Side-chain swaps in a minibinder against a plant LRR protein

An arginine stood out at this site, a positive charge on a β-strand with an acidic residue two places away on either side. The strand belonged to the target, a disease resistance R13L4/SHOC-2-like LRR domain-containing protein from rosids, of which the sequence here may be a single domain. All structures and binding outcomes were computed, and none was measured.

Target sequence: MHDLSVLDVRSEGMDVLDLENIPEKPVFEFLQRLYLKGRLSKLPIWVSSLHSLIKIHLEWSRMDASPLEALQDLPNLLELQMVDSYTGDCLEFRAGTFGKLRLLVIEQFCQLKAILVLERAMPQLHTLKIIKCESMRILPIGIECLSCLEELILHGVNEELKDKVRQEEPLAIQHIKVIKT

Starting minibinder, 63 residues: QEIPGRSEIRREGDKIIARQEYTAGEFVVEGEIEGDDEAELRRKSPEMAELLRALIRLMAASQ

Predicted starting complex, target first:
């Protein structure tokens, strides 16, 4: 099925989504939007080959390895939303990756303590939402280099971080037009 | 054995969207195709059904 533009796969139980044996690239060649809702051990290897993807939504995956490696070089990815998808304490956006990403949502990463944005990562990012990441006490490291960032949402992060943003308006975020806590 | 499903065709502006959804146990798989020719999208519906049913069978069988 070469024309499939949207695929939404869900598990409502505790079962792991087993997606490795799905037909390769020619079947999903034009896929634009992918929704995976359920437990994953890792992102399926074929996802990194889906060059038409513009939107990905991961929910309840709870992977212990970062999902970013499979996604970071997708040439047309505009939106990445991840809800309760990763159980590690650090999320790293490698240098020069996510070239067209405009919206990033990180939600319910309860163990996440740090986000690292390396040089020239996410050069076109417009909106960053960090929601219900209760262990985060510092701003993403490298946020000052996200020169296109216009909106920052920090909801449900540690109160110390929220107070700092509200009271001190750190130099690192002065370029951002809209900041909501 | 036929996995139960739903299908619909709708218009969104200048495009036509054909959508199908299949459920097996706790799994749900949904797919869409789009185009500007309703007859063409209807012609592709059996192929989409075959793909989505095959996918949900694979997930259900791995349990």
């Amino acid at each position: 099925m070469h024309d499939l533009s949207v695929l939404d796969v869900r598990s409502e139980g505790m079962d792991v989504l087993d997606l490795e044996n799905i037909p390769e690239k020619p079947v999903f060649e034009f896929l634009q939007r992918l929704y995976l809702k359920g437990r994953l051990s890792k992102l399926p290897i074929w996802v990194s080959s889906l060059h038409s993807l513009i939107k990905i939504h991961l929910e309840w995956s709870r992977m212990d390895a970062s999902p970013l490696e499979a996604l970071q070089d997708l040439p047309n990815l505009l939106e990445l939303q991840m809800v309760d998808s990763y159980t590690g304490d650090c999320l790293e956006f490698r240098a020069g990756t996510f070239g067209k990403l405009r919206l990033l949502v990180i939600e319910q990463f309860c163990q996440l303590k740090a986000i690292l944005v390396l040089e020239r990562a996410m050069p076109q990012l417009h909106t960053l939402k960090i929601i219900k990441c209760e262990s985060m006490r510092i701003l993403p490291i490298g946020i000052e280099c996200l020169s296109c960032l216009e909106e920052l949402i920090l909801h449900g992060v540690n109160e110390e971080l929220k107070d700092k943003v509200r009271q001190e308006e750190p130099l690192a975020i002065q370029h951002i037009k809209v900041i909501k806590t | 054995q036929e996995i139960p499903g739903r299908s619909e065709i709708r218009r969104e502006g200048d495009k036509i969207i054909a959508r199908q959804e299949y459920t097996a146990g706790e799994f749900v798989v949904e797919g869409e195709i789009e185009g500007d020719d309703e007859a063409e999208l209807r012609r592709k519906s059996p192929e989409m059904a075959e793909l989505l049913r095959a996918l949900i069978r694979l997930m259900a069988a791995s349990q």

In the starting model, the binder's third strand paired with the target's backbone from S5 to E12, passing that arginine, R10. The binder's helix lay against nearby nonpolar side chains and loops. Below, target residues are always identified as such, and all others are the binder's. Each mutant was made from and compared with the baseline, the best design up to that point.

1. With E34->M, the target was predicted to be held about equally tightly. E34, on the third strand, had only grazed target S5 and Q32, and methionine grazed just the serine. A position so peripheral probably had little to gain from trading a charge for a nonpolar chain. The baseline stayed.

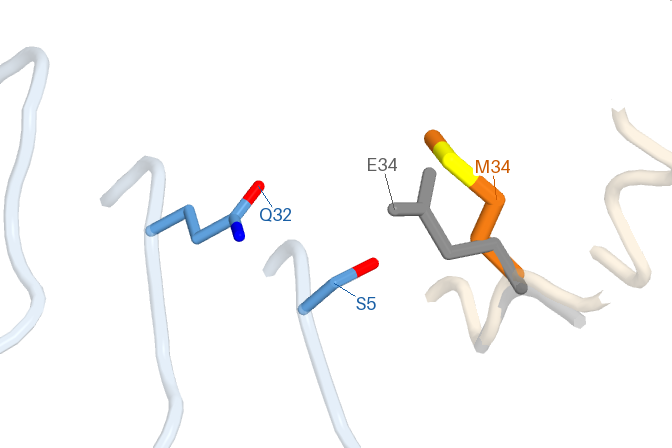
E34->M beside target S5 and Q32, with the old side chain in gray, the new one in orange and target residues in blue. These views use one predicted model apiece and draw its polar contacts as dashes; the text goes by what most predictions agree on, which may be fewer bonds.

2. L52->G left the baseline as by far the better predicted binder. L52 had made only slight contact with target L7, yet the mutant could not be placed reliably on the target. Glycine removes nonpolar bulk and favors a helix poorly, so the damage may have been to the binder's own fold.

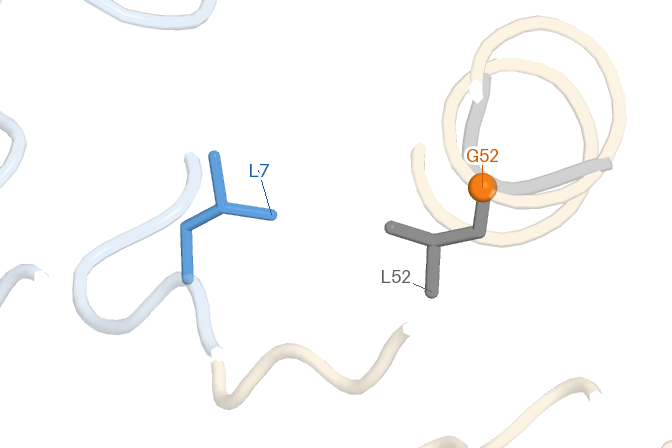
L52->G near target L7.

3. For E26->S + G31->S + E32->R + K44->F, the computed verdict was strongly detrimental. In the baseline, E26 hydrogen-bonded to target S11, G31 lay close to target L4 and V6, E32 paired with the target's backbone, and K44 formed a salt bridge with target D3. No dependable complex emerged for the mutant. Losing the salt bridge or crowding position 31 could have been responsible, but neither was isolated here.

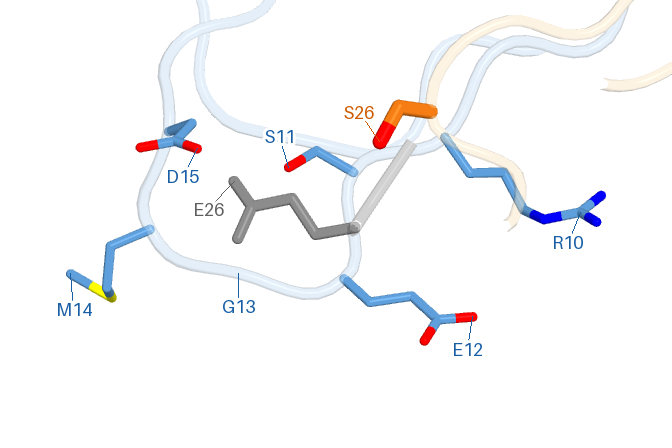
E26->S, overlaid on the baseline pose, with target residues R10 through D15.

4. With E30->I + I33->T + E47->F + M59->T, the target was expected to be held far more weakly. E30 had formed a salt bridge with target R10, I33 and E47 had rested against target M1, and M59 had covered target V9 and L19. The mutant's placement was uncertain. Small, polar threonines plausibly covered the nonpolar surface less well, although any of the swaps could have contributed.

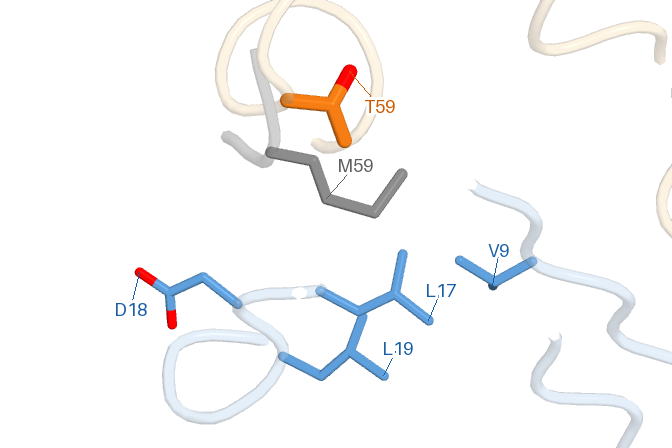
M59->T, overlaid on the baseline pose, with target V9, L17, D18 and L19.

5. Against V29->Q + G31->P + E32->W + E34->D, the baseline remained much the better binder in the prediction. All these swaps fell on the pairing strand, where V29 had met target V9 and E32 had made backbone hydrogen bonds with target S5 and V6. No trustworthy binding mode was found. Proline lacks an amide hydrogen and distorts strands, which made it a natural suspect, though an unproven one.

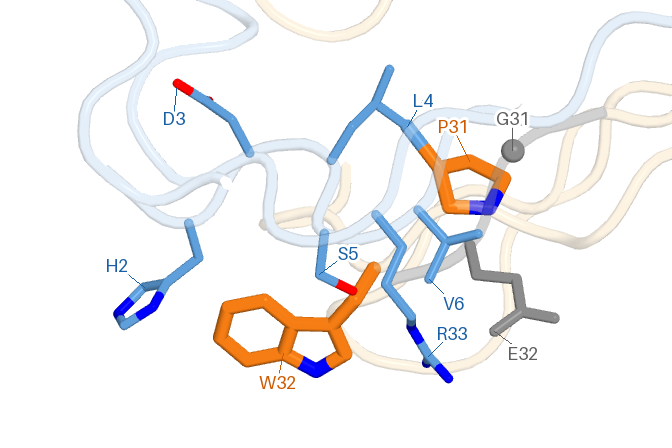
E32->W and G31->P with target H2 through V6 and R33.

6. The modelled effect of E21->L + E47->I + M48->D + Q63->F was detrimental. E47's hydrogen bond to the backbone of target M1 disappeared, and D48 kept contact with target L4 but not target M1. I33 and L51 also lost touch with that methionine. F63 added contact with target V16 and L17, and L58 with target N21, but these gains apparently did not offset the losses. The baseline was kept.

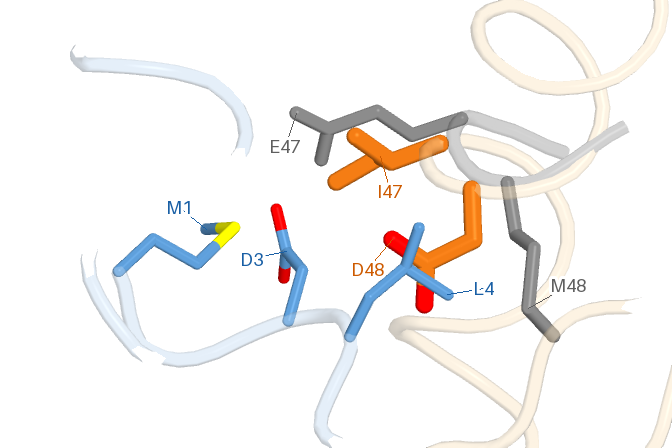
M48->D and E47->I with target M1, D3 and L4.

7. With E34->D, the predicted hold on the target was essentially unchanged. The shorter acid still brushed target S5 and no longer reached target Q32. Together with the methionine tried earlier, this suggested that neither charge nor length mattered much here. The swap was not kept.

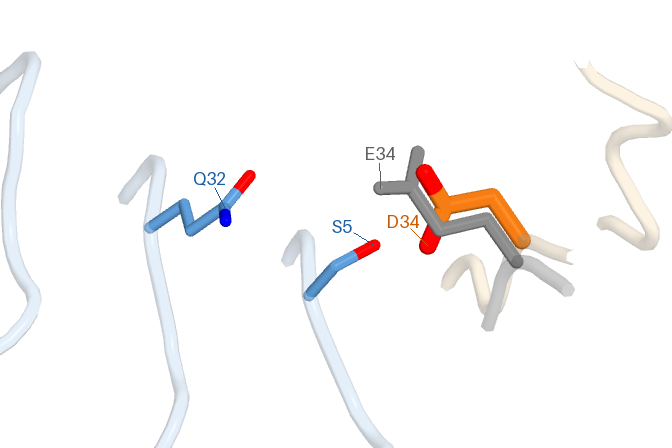
E34->D beside target S5 and Q32.

8. The E26->Q mutant roughly matched the baseline as a predicted binder. In this loop, glutamine replaced a like-charge approach to target D15 with a hydrogen bond, while preserving the bonds to target S11 and the backbone of target E12. The chemistry looked more agreeable, but a hydrogen bond on a loop must compete with water, which may explain the lack of benefit. E26 stayed.

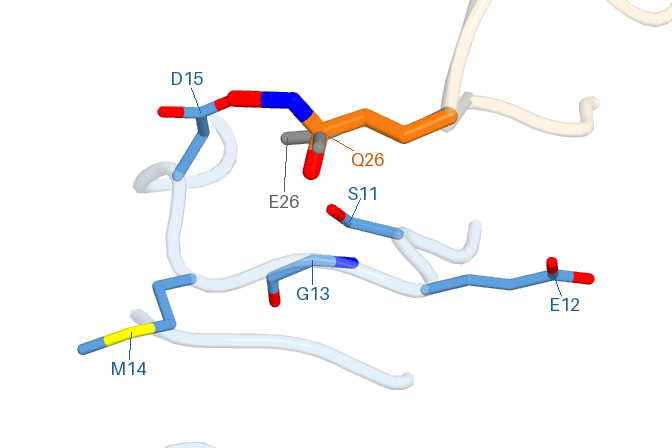
E26->Q with target S11, E12, G13 and D15.

9. For L58->H, the computed verdict was beneficial. Leucine, late in the helix, had scarcely reached target N21. Histidine settled against target D18 and N21 and hydrogen-bonded to both the side chain and backbone of the aspartate, to which S62 also gained a bond. A ring able to donate hydrogen bonds seemed to suit this polar loop better than a hydrocarbon did. This mutant became the baseline.

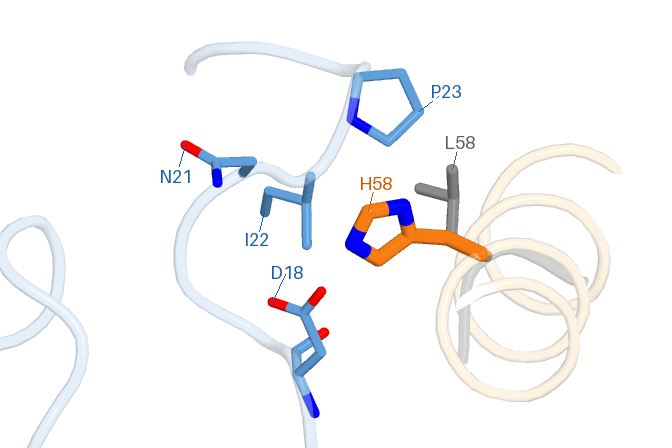
L58->H with target D18, N21, I22 and P23.

10. With E26->A + F27->K + L51->H + L55->N, the target was predicted to be held far more weakly. F27 had lain against target S11, D15 and L17, L51 against target M1 and V27, and L55 against target L7 and I22. The mutant had no credible docked arrangement. Making these nonpolar positions polar together probably weakened the hydrophobic face, although the share of each swap, including the alanine, was unknown.

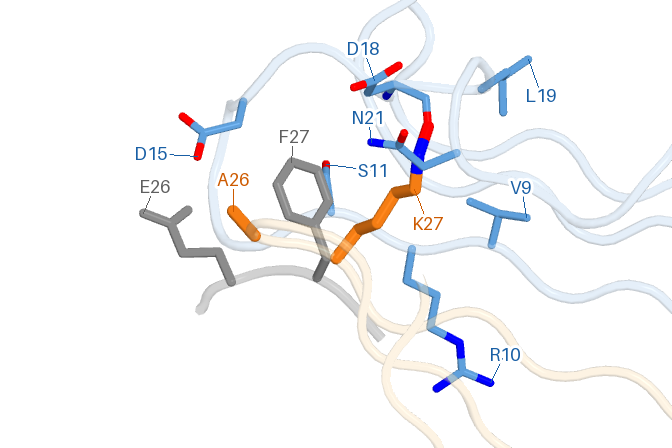
F27->K and E26->A with target V9, R10, S11, D15 and nearby loop residues.

11. L51->I left the design level with the baseline in modelled binding. Isoleucine kept contact with target M1 but lost target V27, and M48 slipped away from target M1. The position appeared to tolerate a differently branched nonpolar side chain, but without any gain, so leucine was retained.

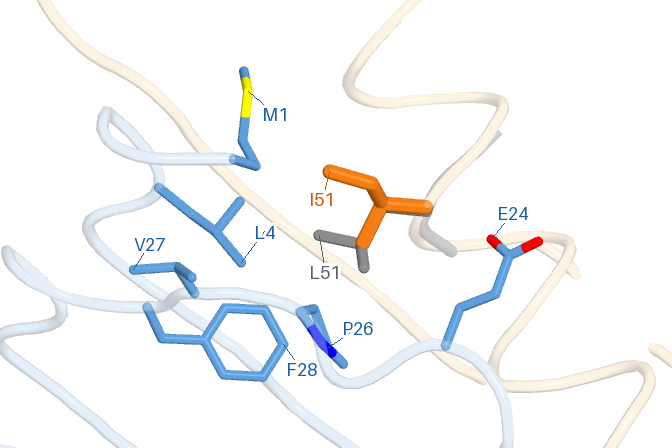
L51->I with target M1, L4, P26, V27 and F28.

12. The predicted effect of F27->L + E30->A + M48->E + L55->M was beneficial. A30 preserved the backbone pairing with target D8 while removing a negative charge beside it. The salt bridge from position 30 to target R10 was lost, but R19 on the second strand gained one with target D8, despite also nearing target R10. E48 hydrogen-bonded to target H2 and the backbone of target D3, at the price of approaching that aspartate's charge. Its extra length may have allowed what D48 had not managed in mutant 6. M55 met target L7 and I22 as leucine had, and L27 retained only target S11. No single swap could be credited, and all were carried into the new baseline alongside H58.

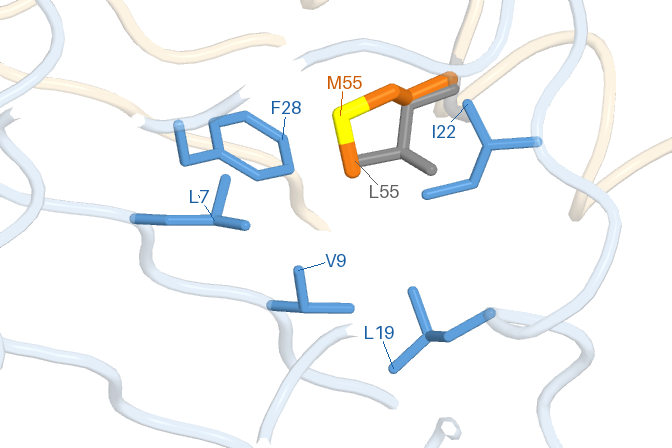
L55->M with target L7, V9, L19, I22 and F28.

13. With E26->N, the target was expected to be held about as tightly as before. Asparagine kept the backbone pairing with target E12 but lost a hydrogen bond to the backbone of target G13, while H58 gained contact with target I22. As with glutamine, the result suggested that the acid was dispensable when the pairing survived. The baseline did not change.

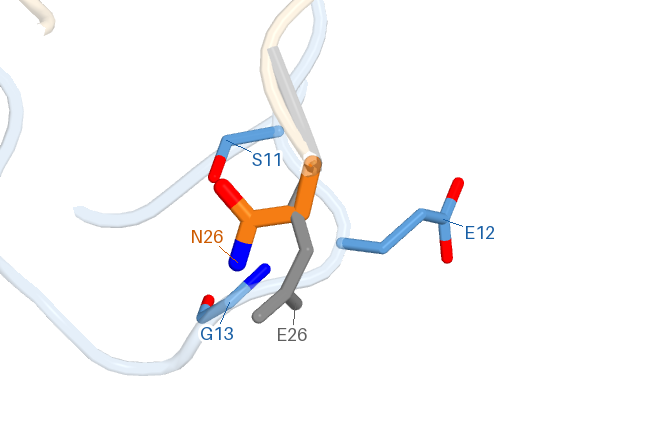
E26->N with target S11, E12 and G13.

14. Against E26->V + E32->D + M55->K + H58->V, the baseline was by a wide margin the better computed binder. The mutant could not be positioned with any certainty, so only the old contacts offered clues. Valine could not reproduce the hydrogen bonds from H58 to target D18 and N21, and lysine put a charge where M55 had met target L7 and I22. Aspartate, a poor strand former, may also have loosened the pairing at position 32.

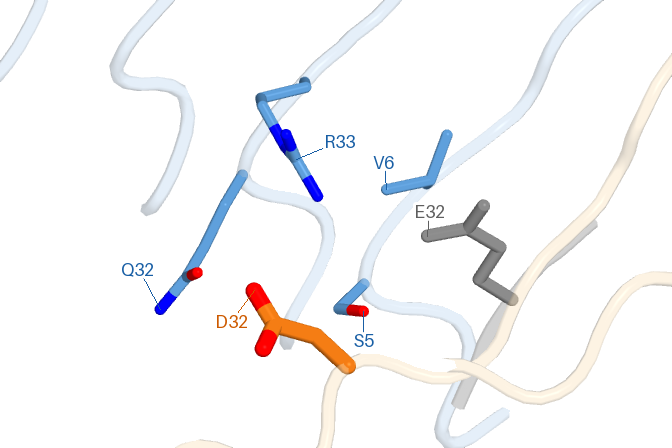
E32->D, overlaid on the baseline pose, with target S5, V6, Q32 and R33.

15. For V28->T, the computed verdict was inconsequential. Both residues paired with the backbone of target R10 and leaned against that arginine. Threonine shares valine's β-branched shape and liking for strands, which probably explained why the added hydroxyl made so little difference. Valine stayed.

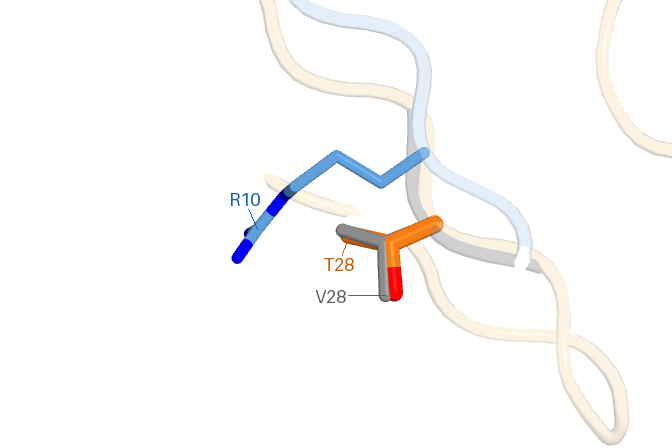
V28->T beside target R10.

16. With E26->Q + V28->I + E34->L + L51->I, the modelled hold on the target became far weaker. In the baseline, E26 and V28 paired with target E12 and R10, E34 touched target S5, and L51 sat among target H2, P26 and F28. The mutant gave no reliable complex, and those contacts did not explain so large a loss. E26->Q and L51->I had each been neutral alone on earlier baselines, a reminder that tolerance need not carry over to a new combination.

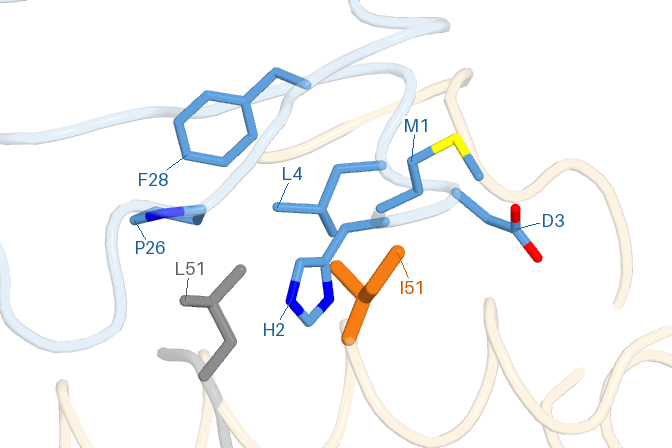
L51->I, overlaid on the baseline pose, with target M1 through L4, P26 and F28.

17. G31->K left the baseline as much the stronger predicted binder. Glycine had made only glancing contact with target L4 and V6. Lysine reached target F28, and E34 gained a backbone bond with target L4, but E32 lost its backbone pairing with target S5. The salt bridges from R19 to target D8 and from E21 to target R10 also vanished. The long side chain seemed to have pushed the paired strands out of position, and glycine was retained.

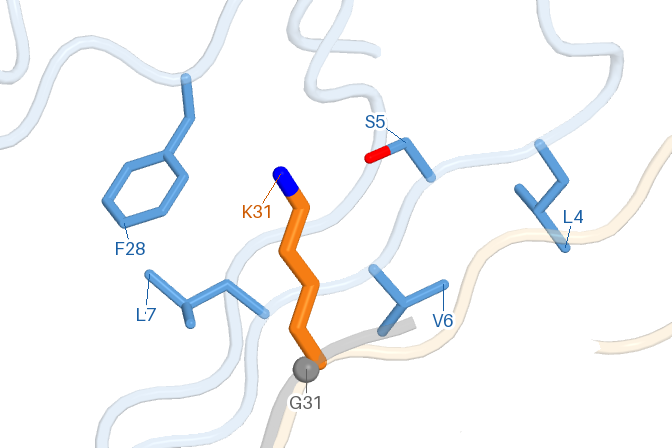
G31->K with target L4 through L7 and F28.

The best design overall was mutant 12, which carried F27->L + E30->A + M48->E + L55->M + L58->H relative to the start. It was predicted to bind better than the starting design, and its interface was modelled with confidence.

Final sequence: QEIPGRSEIRREGDKIIARQEYTAGELVVAGEIEGDDEAELRRKSPEEAELLRAMIRHMAASQ

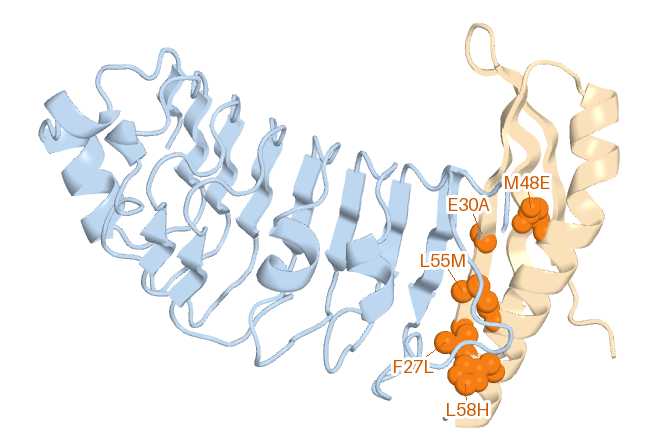
The whole final complex, with the target in pale blue, the binder in pale orange and side chains that differ from the start as orange spheres.

The predictions favored a binder built around strand pairing, with the backbone at positions 26, 28, 30 and 32 bonded to target E12, R10, D8, V6 and S5. Position 26 accepted an acid or an amide, position 28 valine or threonine, and peripheral position 34 methionine or aspartate. Nonpolar V29 and I33 met target V9 and L4, and position 31 was best left as glycine. In the preferred charge pattern, a small neutral residue occupied position 30, while R19, E21 and K44 complemented target D8, R10 and D3.

On the helix, the predictions favored nonpolar side chains at 51, 55 and 59, facing target F28, L7, I22, V9 and L19, with leucine kept at 52, probably as structural support. Hydrogen-bonding residues flanked them: histidine at 58 for target D18 and N21, the only gain traced to a single swap, and, less certainly, glutamate at 48 for target H2. The predictions argued against glycine at 52 and a bulky residue at 31. On the weaker evidence of combined swaps, they also disfavored proline in the pairing strand and polar or charged replacements on the hydrophobic face at 51, 55 and 59.